The target was a DUF985 domain-containing protein, possibly a single domain of it: MDSESSPRGDRATSDRPATAAALDLSPHPEGGWYRETWRSEVTVHPEGYPGGRPSATAIHFLLPPGEESRWHTVRSAELWLWHSGGPLHLDLGGSGHTPSGQPSRLVLGPDLERGQVLQAVVPPGVWQRAEPAGDDEVLVSCIVSPGFSFEDFRMLDG

The starting design was a 66-residue minibinder: QMSPAEMEFLYKFGARMIEFLAERGDEDVPELRAMLEEARNNPEEFVEFMDLLDEYQWRQYRRRRQ

Predicted starting complex, target first:
Amino acid sequence: MDSESSPRGDRATSDRPATAAALDLSPHPEGGWYRETWRSEVTVHPEGYPGGRPSATAIHFLLPPGEESRWHTVRSAELWLWHSGGPLHLDLGGSGHTPSGQPSRLVLGPDLERGQVLQAVVPPGVWQRAEPAGDDEVLVSCIVSPGFSFEDFRMLDG
Amino acid sequence: QMSPAEMEFLYKFGARMIEFLAERGDEDVPELRAMLEEARNNPEEFVEFMDLLDEYQWRQYRRRRQ
């Protein structure tokens, strides 16, 4: 039975990376550190949503090496914007019930000559996961439009 | 609509967010804990509470910067 402090996945603020401290980021239960940085005051009522949404929301998201954003979908599109650190693997797993066994991979980062990209859009409902490509932490922003609601969120193993 | 596994994950998410606020001395933590527990027992309200908690964190950040 799951206990309140699993040794493998529990991260207290006492182990907070310097970048997370500087940006006042909160621990994410699956790994990494995040904070909502913007929530639009403009409300939209898009077709296919159960209610209104901010027109956009944004977070900072920090992934230390060895940590990941696990497979999930969001009803809205999600823009990933690379800021600093090492390259990030962003895997797209299609729109099926579960992620594709052969996901496609984008590499976010500054080395444009190697085909890295500074930003990428995950289309609505597409499975996504991310992890640092190497031994450096990665800082990104993630923008969701229409804005994020937990009503729109699905994860693998649900 | 939300599976029991997704609810358990989001409950842990919410509990950890509140714990982080508690470590920083946030004065509303007792009320937030009570709201999380009540929302856990009312699935229709749970997602609404999780969105509220996320927005609360954003508002607290803005308040500290001003």

The binder met the target with its first and third helices. Helix 1 lay along target residues Asp24 to Glu30 and reached Phe153 and Met155. Helix 3 crossed the target strand from Arg35 to Arg39, and both helices touched target Phe150. Every structure and binding outcome described here was computed, and none was measured. Each step altered the working design, the best one so far, and was compared with it.

The first step put tyrosine in place of Phe20, arginine in place of Glu23, phenylalanine in place of Met50 and leucine in place of Asp54. On the target, Phe20 had touched Arg16 and Leu25 to Pro27, Glu23 had hydrogen-bonded to Thr13, Met50 had rested on Phe150, and Asp54 had paired with Arg39. Together the substitutions lowered predicted affinity and were dropped. No reliable pose emerged to show which was responsible.

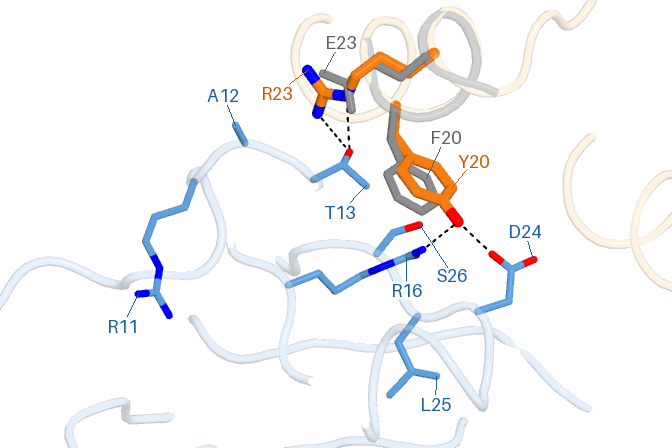
Tyrosine in place of Phe20 and arginine in place of Glu23 near target Thr13, Arg16 and Asp24, with old side chains gray, new ones orange and target residues blue. Throughout, dashed lines are the polar contacts of just the one model drawn; the description keeps to bonds found in a majority of the models.

Next came glutamine in place of Glu23, the helix 1 partner of target Thr13. When it was introduced, predicted binding was left essentially unchanged, and the starting design stayed. Glutamine kept the hydrogen bond, suggesting that this contact did not need a negative charge.

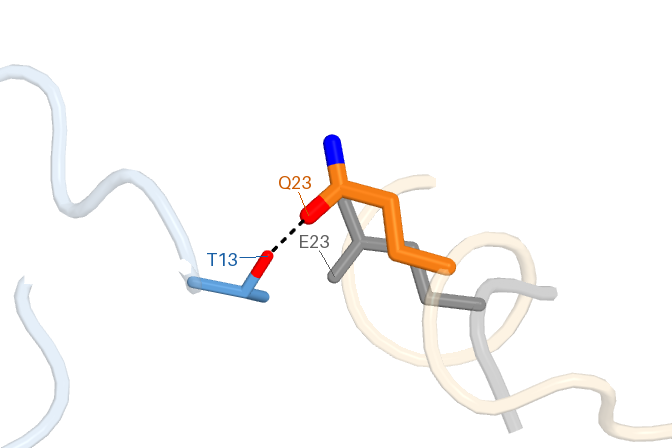
Glutamine in place of Glu23, beside target Thr13.

The third step put glutamine in place of binder Arg16, which had touched target Pro27 and bonded to the backbone of target Arg11. The predicted outcome was an improvement, and the substitution was carried forward. Gln16 lay against target Pro27 and Pro29, and binder Lys12 also reached Pro29. A shorter, neutral side chain probably suited this proline-rich stretch better.

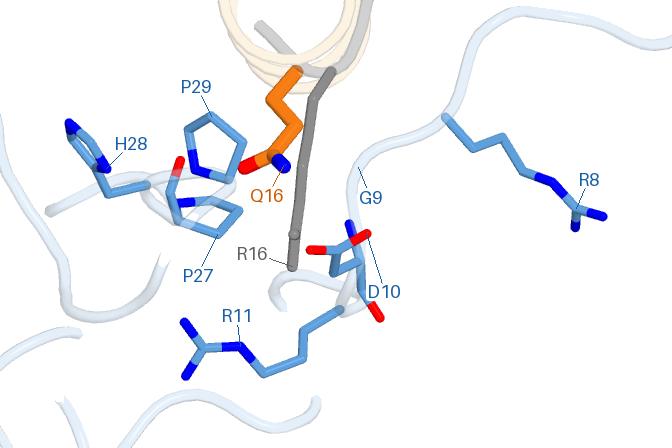
Glutamine in place of binder Arg16, near target Arg11, Pro27 and Pro29.

Phenylalanine in place of that Gln16 was then paired with glutamine in place of Arg65, a helix 3 residue with no steady contact. The variant was predicted to be a far worse binder than the working design and was discarded. It could not be placed confidently on the target. A rigid ring may have crowded the target's prolines, although neither substitution was tested alone.

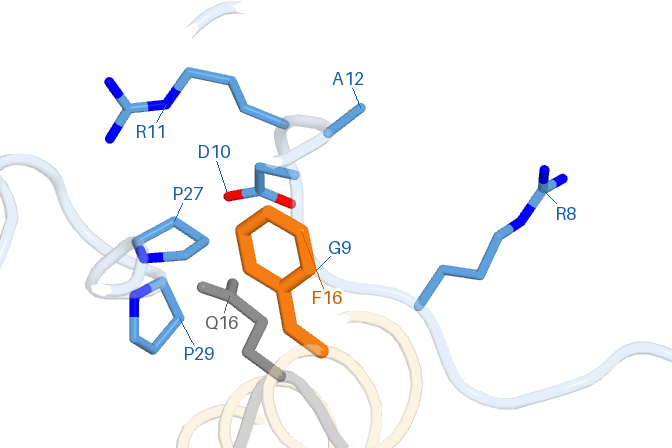
Phenylalanine in place of Gln16, laid onto the earlier pose near target Arg11, Pro27 and Pro29.

The fifth step combined valine in place of Phe9, leucine in place of Phe13, lysine in place of Ala15 and arginine in place of Glu37. Between them, the two helix 1 rings had covered target His28 to Glu30, Tyr34, Phe150, Phe153 and Met155. Ala15 had grazed target Pro7, and Glu37, on helix 2, had no steady partner. This yielded a binder expected to grip far less firmly, and it was set aside. Its pose was uncertain, but shrinking both rings plausibly removed much of the buried nonpolar surface.

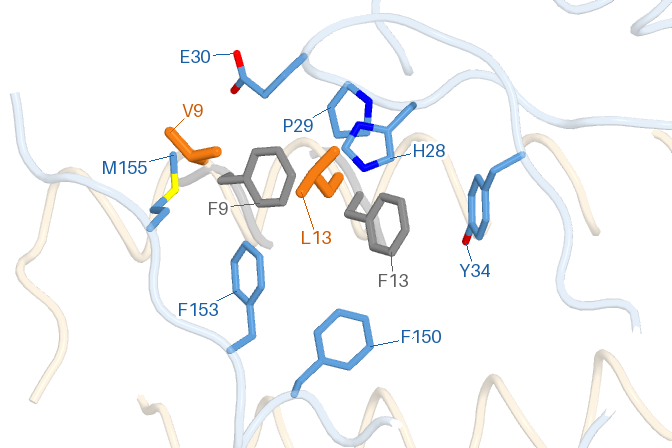
Leucine in place of Phe13 and valine in place of Phe9, laid onto the earlier pose by target Pro29, Tyr34 and Phe153.

On helix 3, tyrosine was tried in place of Trp58, which had lain across target Glu36 to Arg39. The prediction was that this strengthened binding, so Tyr58 joined the working design. It covered the same residues and added a hydrogen bond to the backbone of target Arg39, while binder Gln57 bonded to target Ser26. A ring bearing a hydroxyl probably suited a strand that offered both packing surface and polar backbone atoms.

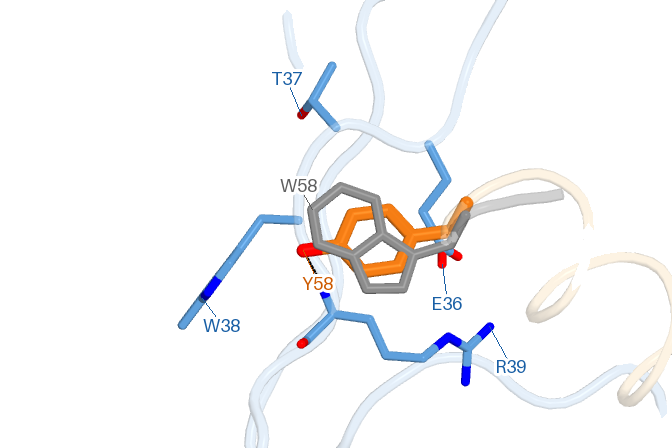
Tyrosine in place of Trp58, against target Glu36, Thr37, Trp38 and Arg39.

The seventh step put lysine in place of Tyr11, which had no steady contact, and phenylalanine in place of Arg24, which had formed a salt bridge with target Asp24 close to target Arg16. The pair lowered predicted affinity and was not kept. Phe24 leaned on target Arg16, but the salt bridge was gone, as were the polar links from binder Asp54 and Tyr58 to target Arg39. Those losses may have outweighed the relief of charge repulsion.

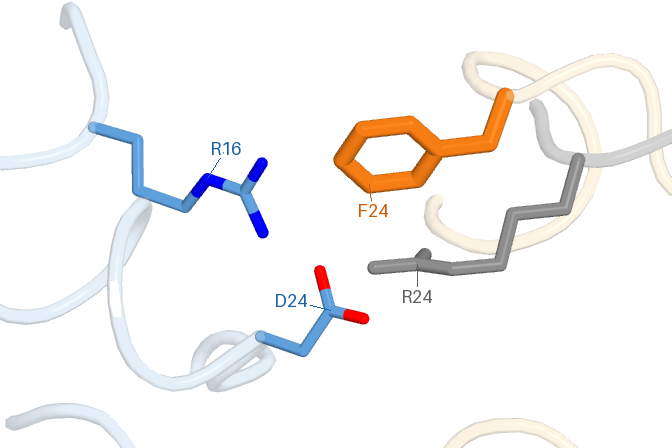
Phenylalanine in place of binder Arg24, near target Arg16 and Asp24.

Tyrosine was then tested in place of Glu23, still hydrogen-bonded to target Thr13. When it entered the working design, modelled binding was greatly weakened, so glutamate stayed. There was no dependable pose to explain this. Since glutamine had been tolerated, the ring's bulk was a likelier cause than the lost charge.

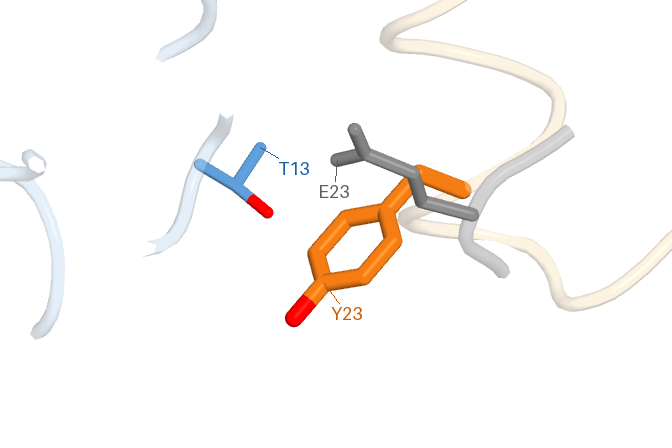
Tyrosine in place of Glu23, laid onto the earlier pose beside target Thr13.

The ninth step put tryptophan in place of Phe13, which sat against target His28, Pro29 and Tyr34. The computed outcome was an improvement, and Trp13 was retained. It kept those contacts, extended to target Phe150 and Phe153, and hydrogen-bonded to Tyr34. The larger indole probably filled this aromatic hollow more completely, with its ring NH supplying a polar group that phenylalanine lacked.

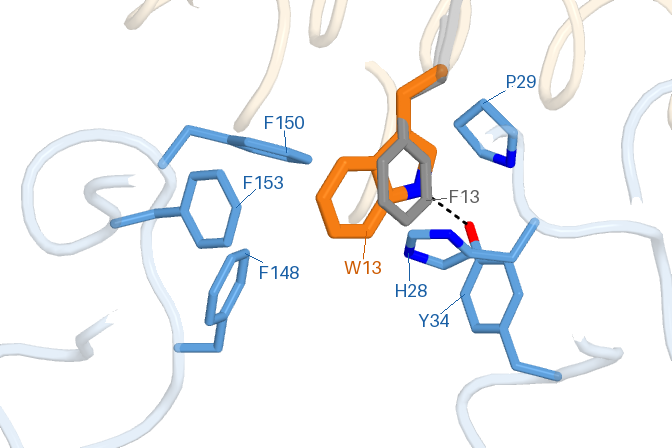
Tryptophan in place of Phe13, among target His28, Pro29, Tyr34, Phe150 and Phe153.

Two helix 3 substitutions followed, glutamine in place of Asp54 and tryptophan in place of Tyr61. Asp54 had paired with target Arg39 but sat near the like charge of target Glu36. Tyr61 had touched target Asp24 and bonded to target Arg35. The variant was predicted to be a better binder and became the working design. Gln54 stayed on target Phe150 and hydrogen-bonded to target Tyr34, while Trp61 kept the old packing without the hydrogen bond. Removing an acid from beside another acid may have helped, though the two effects were not separated.

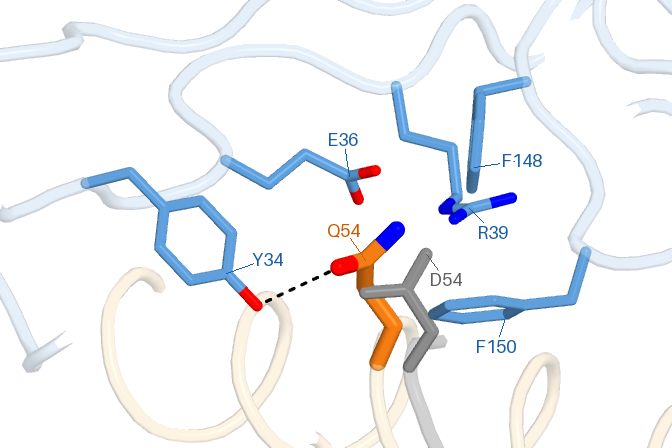
Glutamine in place of Asp54, near target Tyr34, Glu36, Arg39 and Phe150.

The eleventh step put valine in place of Glu19, a helix 1 residue that only brushed target Arg8 and Arg11. It yielded a binder expected to grip less firmly, and Glu19 remained. Valine found no steady partner, and binder Leu10 and Trp13 both lost target Phe153. Its poor helix propensity, or the loss of a loose attraction to the arginines, could have been responsible.

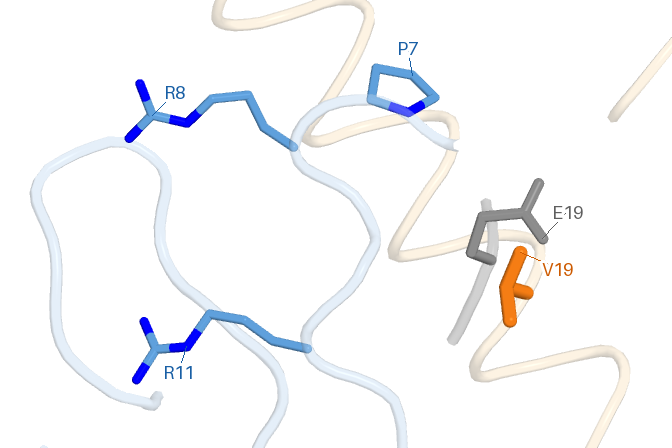
Valine in place of Glu19, near target Pro7, Arg8 and Arg11.

Helix 1 then received methionine in place of Phe9, valine in place of Leu10, leucine in place of Glu19 and arginine in place of Glu23. On the target, Phe9 had spanned His28 to Glu30, Phe153 and Met155, and Leu10 had touched Phe150 and Phe153. Glu19 had lain near the target's arginines, and Glu23 against its Ala12 and Thr13. The prediction was that binding weakened greatly, and nothing was kept. Met9 held only target Met155, and neither Val10 nor Trp13 reached target Phe153. Thinner packing there was one likely cause, and the loss of Glu19 another.

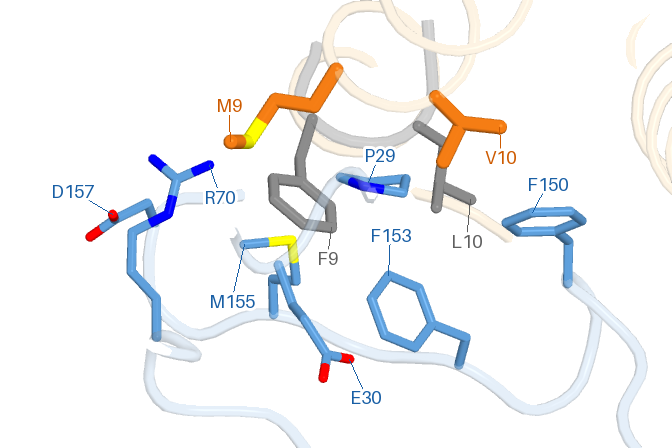
Methionine in place of Phe9 and valine in place of Leu10, near target Pro29, Phe150, Phe153 and Met155.

The thirteenth step put threonine in place of Ser3, asparagine in place of Gln16, histidine in place of Arg24 and serine in place of Gln57. Their target partners had been, respectively, Asp157, the Pro27 and Pro29 pair, Asp24, and Ser26. The set raised predicted affinity and was carried forward whole. Asn16 hydrogen-bonded to target Asp10 and the Pro27 backbone, and His24 to target Asp24, while Thr3 and Ser57 made only glancing contacts. The short amide's bonds and reduced repulsion from target Arg16 were both plausible gains, but neither was isolated.

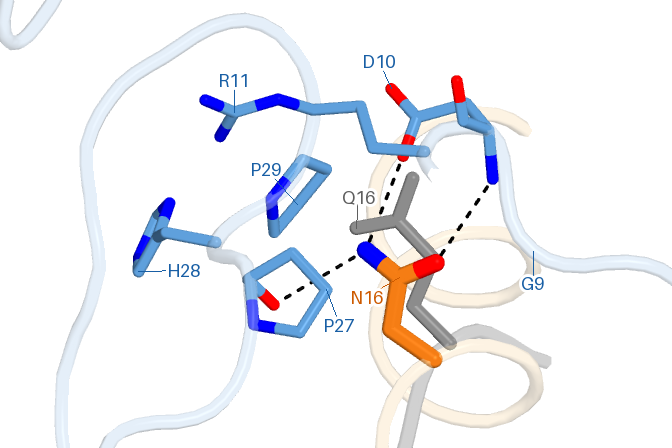
Asparagine in place of Gln16, near target Asp10, Pro27 and Pro29.

Asparagine was next tried in place of Phe20, whose ring lay on target Thr13 and Asp24 to Ser26. Its introduction left predicted binding essentially unchanged, and the working design kept phenylalanine. Asn20 still touched target Ser26 and hydrogen-bonded to target Asp24 and Arg35. On this largely polar patch, the new bonds seemed to offset the lost packing.

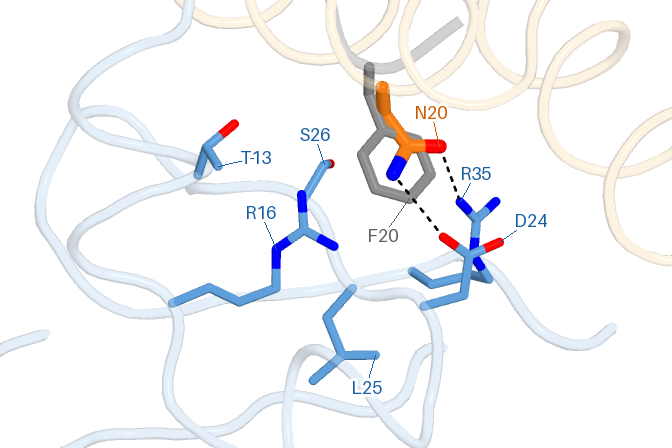
Asparagine in place of Phe20, near target Asp24, Ser26 and Arg35.

The fifteenth step combined tyrosine in place of Ala15, phenylalanine in place of Met17, asparagine in place of Val47 and arginine in place of Tyr58. On the target, Ala15 had touched Arg8, Met17 had skimmed Tyr34 and Phe150, Val47 had rested on Phe150 and Glu151, and Tyr58 had covered Glu36 to Arg39. The computed outcome was a steep decline, and the set was dropped. No trustworthy pose was found. Trading a ring for a positive charge beside target Arg39 was one possible cause among several.

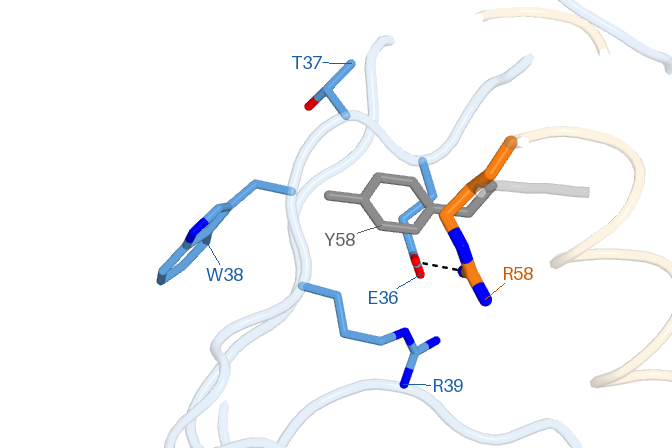
Arginine in place of Tyr58, with target Glu36, Thr37, Trp38 and Arg39.

Asparagine in place of Phe20 returned alongside leucine in place of Phe9, glutamine in place of Ala15 and threonine in place of Val47. In that order, the old residues had packed around target Ser26, between target Pro29 and Met155, on target Arg8, and on target Phe150 and Glu151. This variant was predicted to be a better binder than the working design and replaced it. Asn20 again bonded to target Asp24 and Arg35. Leu9 kept the ring's partners except target His28, Thr47 packed as valine had, and Gln15 made no steady contact. Asn20 alone had been neutral, so the others presumably contributed, but the contacts did not show how.

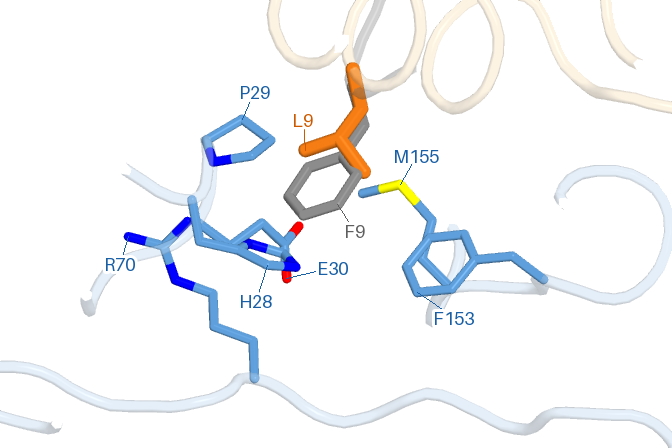
Leucine in place of Phe9, among target Pro29, Glu30, Phe153 and Met155.

The seventeenth step put alanine in place of both Met17, which now rested on target Phe150, and Arg64, which formed a salt bridge with target Asp24. It yielded a binder expected to grip far less firmly, and both original residues stayed. Neither alanine held the target, and the pose shifted, taking binder Glu6 off target Arg154 and Met155. Either long side chain, or both, may have helped hold the helices in position.

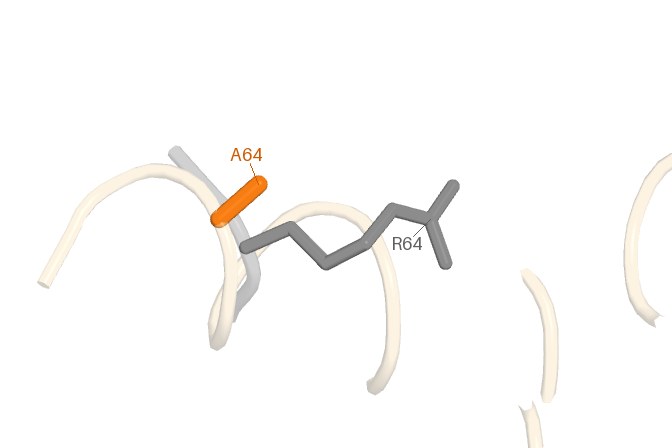
Alanine in place of Arg64, with the old binder laid onto the new pose and no target residue near enough to draw.

Another step put valine in place of Ala5, phenylalanine in place of Met50, glutamine in place of Tyr58 and tyrosine in place of Arg62. Met50 had pressed on target Phe150 and Tyr58 on target Glu36 to Arg39, whereas Ala5 and Arg62 had only skirted target Met155 and Glu41. The prediction was that binding weakened greatly, so the working design stood. The variant had no reliable pose. Losing the ring at 58 or crowding position 50 would fit the earlier declines, though neither was tested alone.

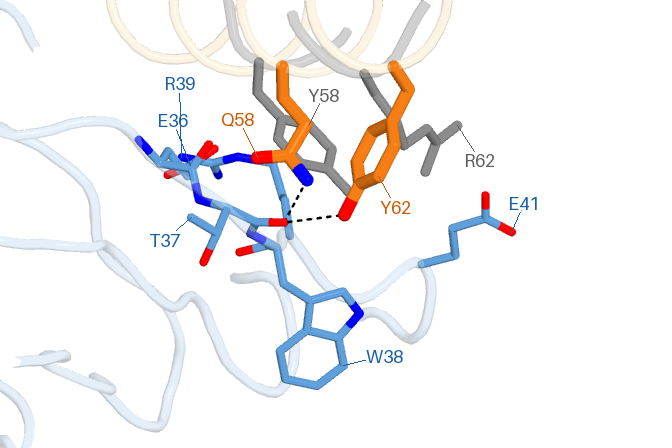
Glutamine in place of Tyr58 and tyrosine in place of Arg62, with target Glu36 to Arg39 and Glu41.

The best design overall came from the sixteenth step and was predicted to bind far better than the start, with a confidently modelled interface: QMTPAEMELLYKWGQNMIENLAEHGDEDVPELRAMLEEARNNPEEFTEFMDLLQEYSYRQWRRRRQ

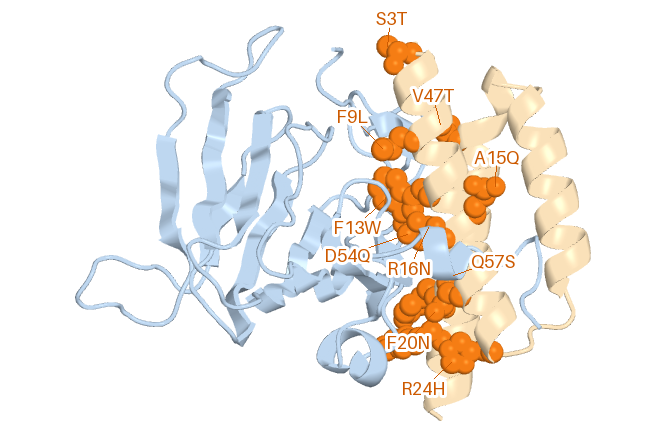
The whole final complex, with the target pale blue, the binder pale orange and side chains that differ from the start as orange spheres.

The predictions favored a nonpolar center over target Pro29, Tyr34, Phe150 and Phe153. The binder supplied it with tryptophan at 13, leucine or phenylalanine at 9, Leu10, Met17 and Met50. Along the target strand from Arg35 to Arg39, they favored aromatic binder residues, with tyrosine preferred at 58 and tryptophan accepted at 61. Single substitutions gave the clearest support to Trp13, Tyr58 and a neutral amide at 16.

Around that center, the favored designs used compact hydrogen-bonding side chains: Asn16 for the backbone of target Pro27, Gln54 for target Tyr34, and His24 and Asn20 for target Asp24, although phenylalanine served about as well at 20. The predictions argued against valine at 19 and tyrosine at 23. On the weaker evidence of combined substitutions, they also argued against phenylalanine at 16, 24 or 50, shrinking several central side chains at once, cutting both Met17 and Arg64 back to alanine, and giving up the ring at 58.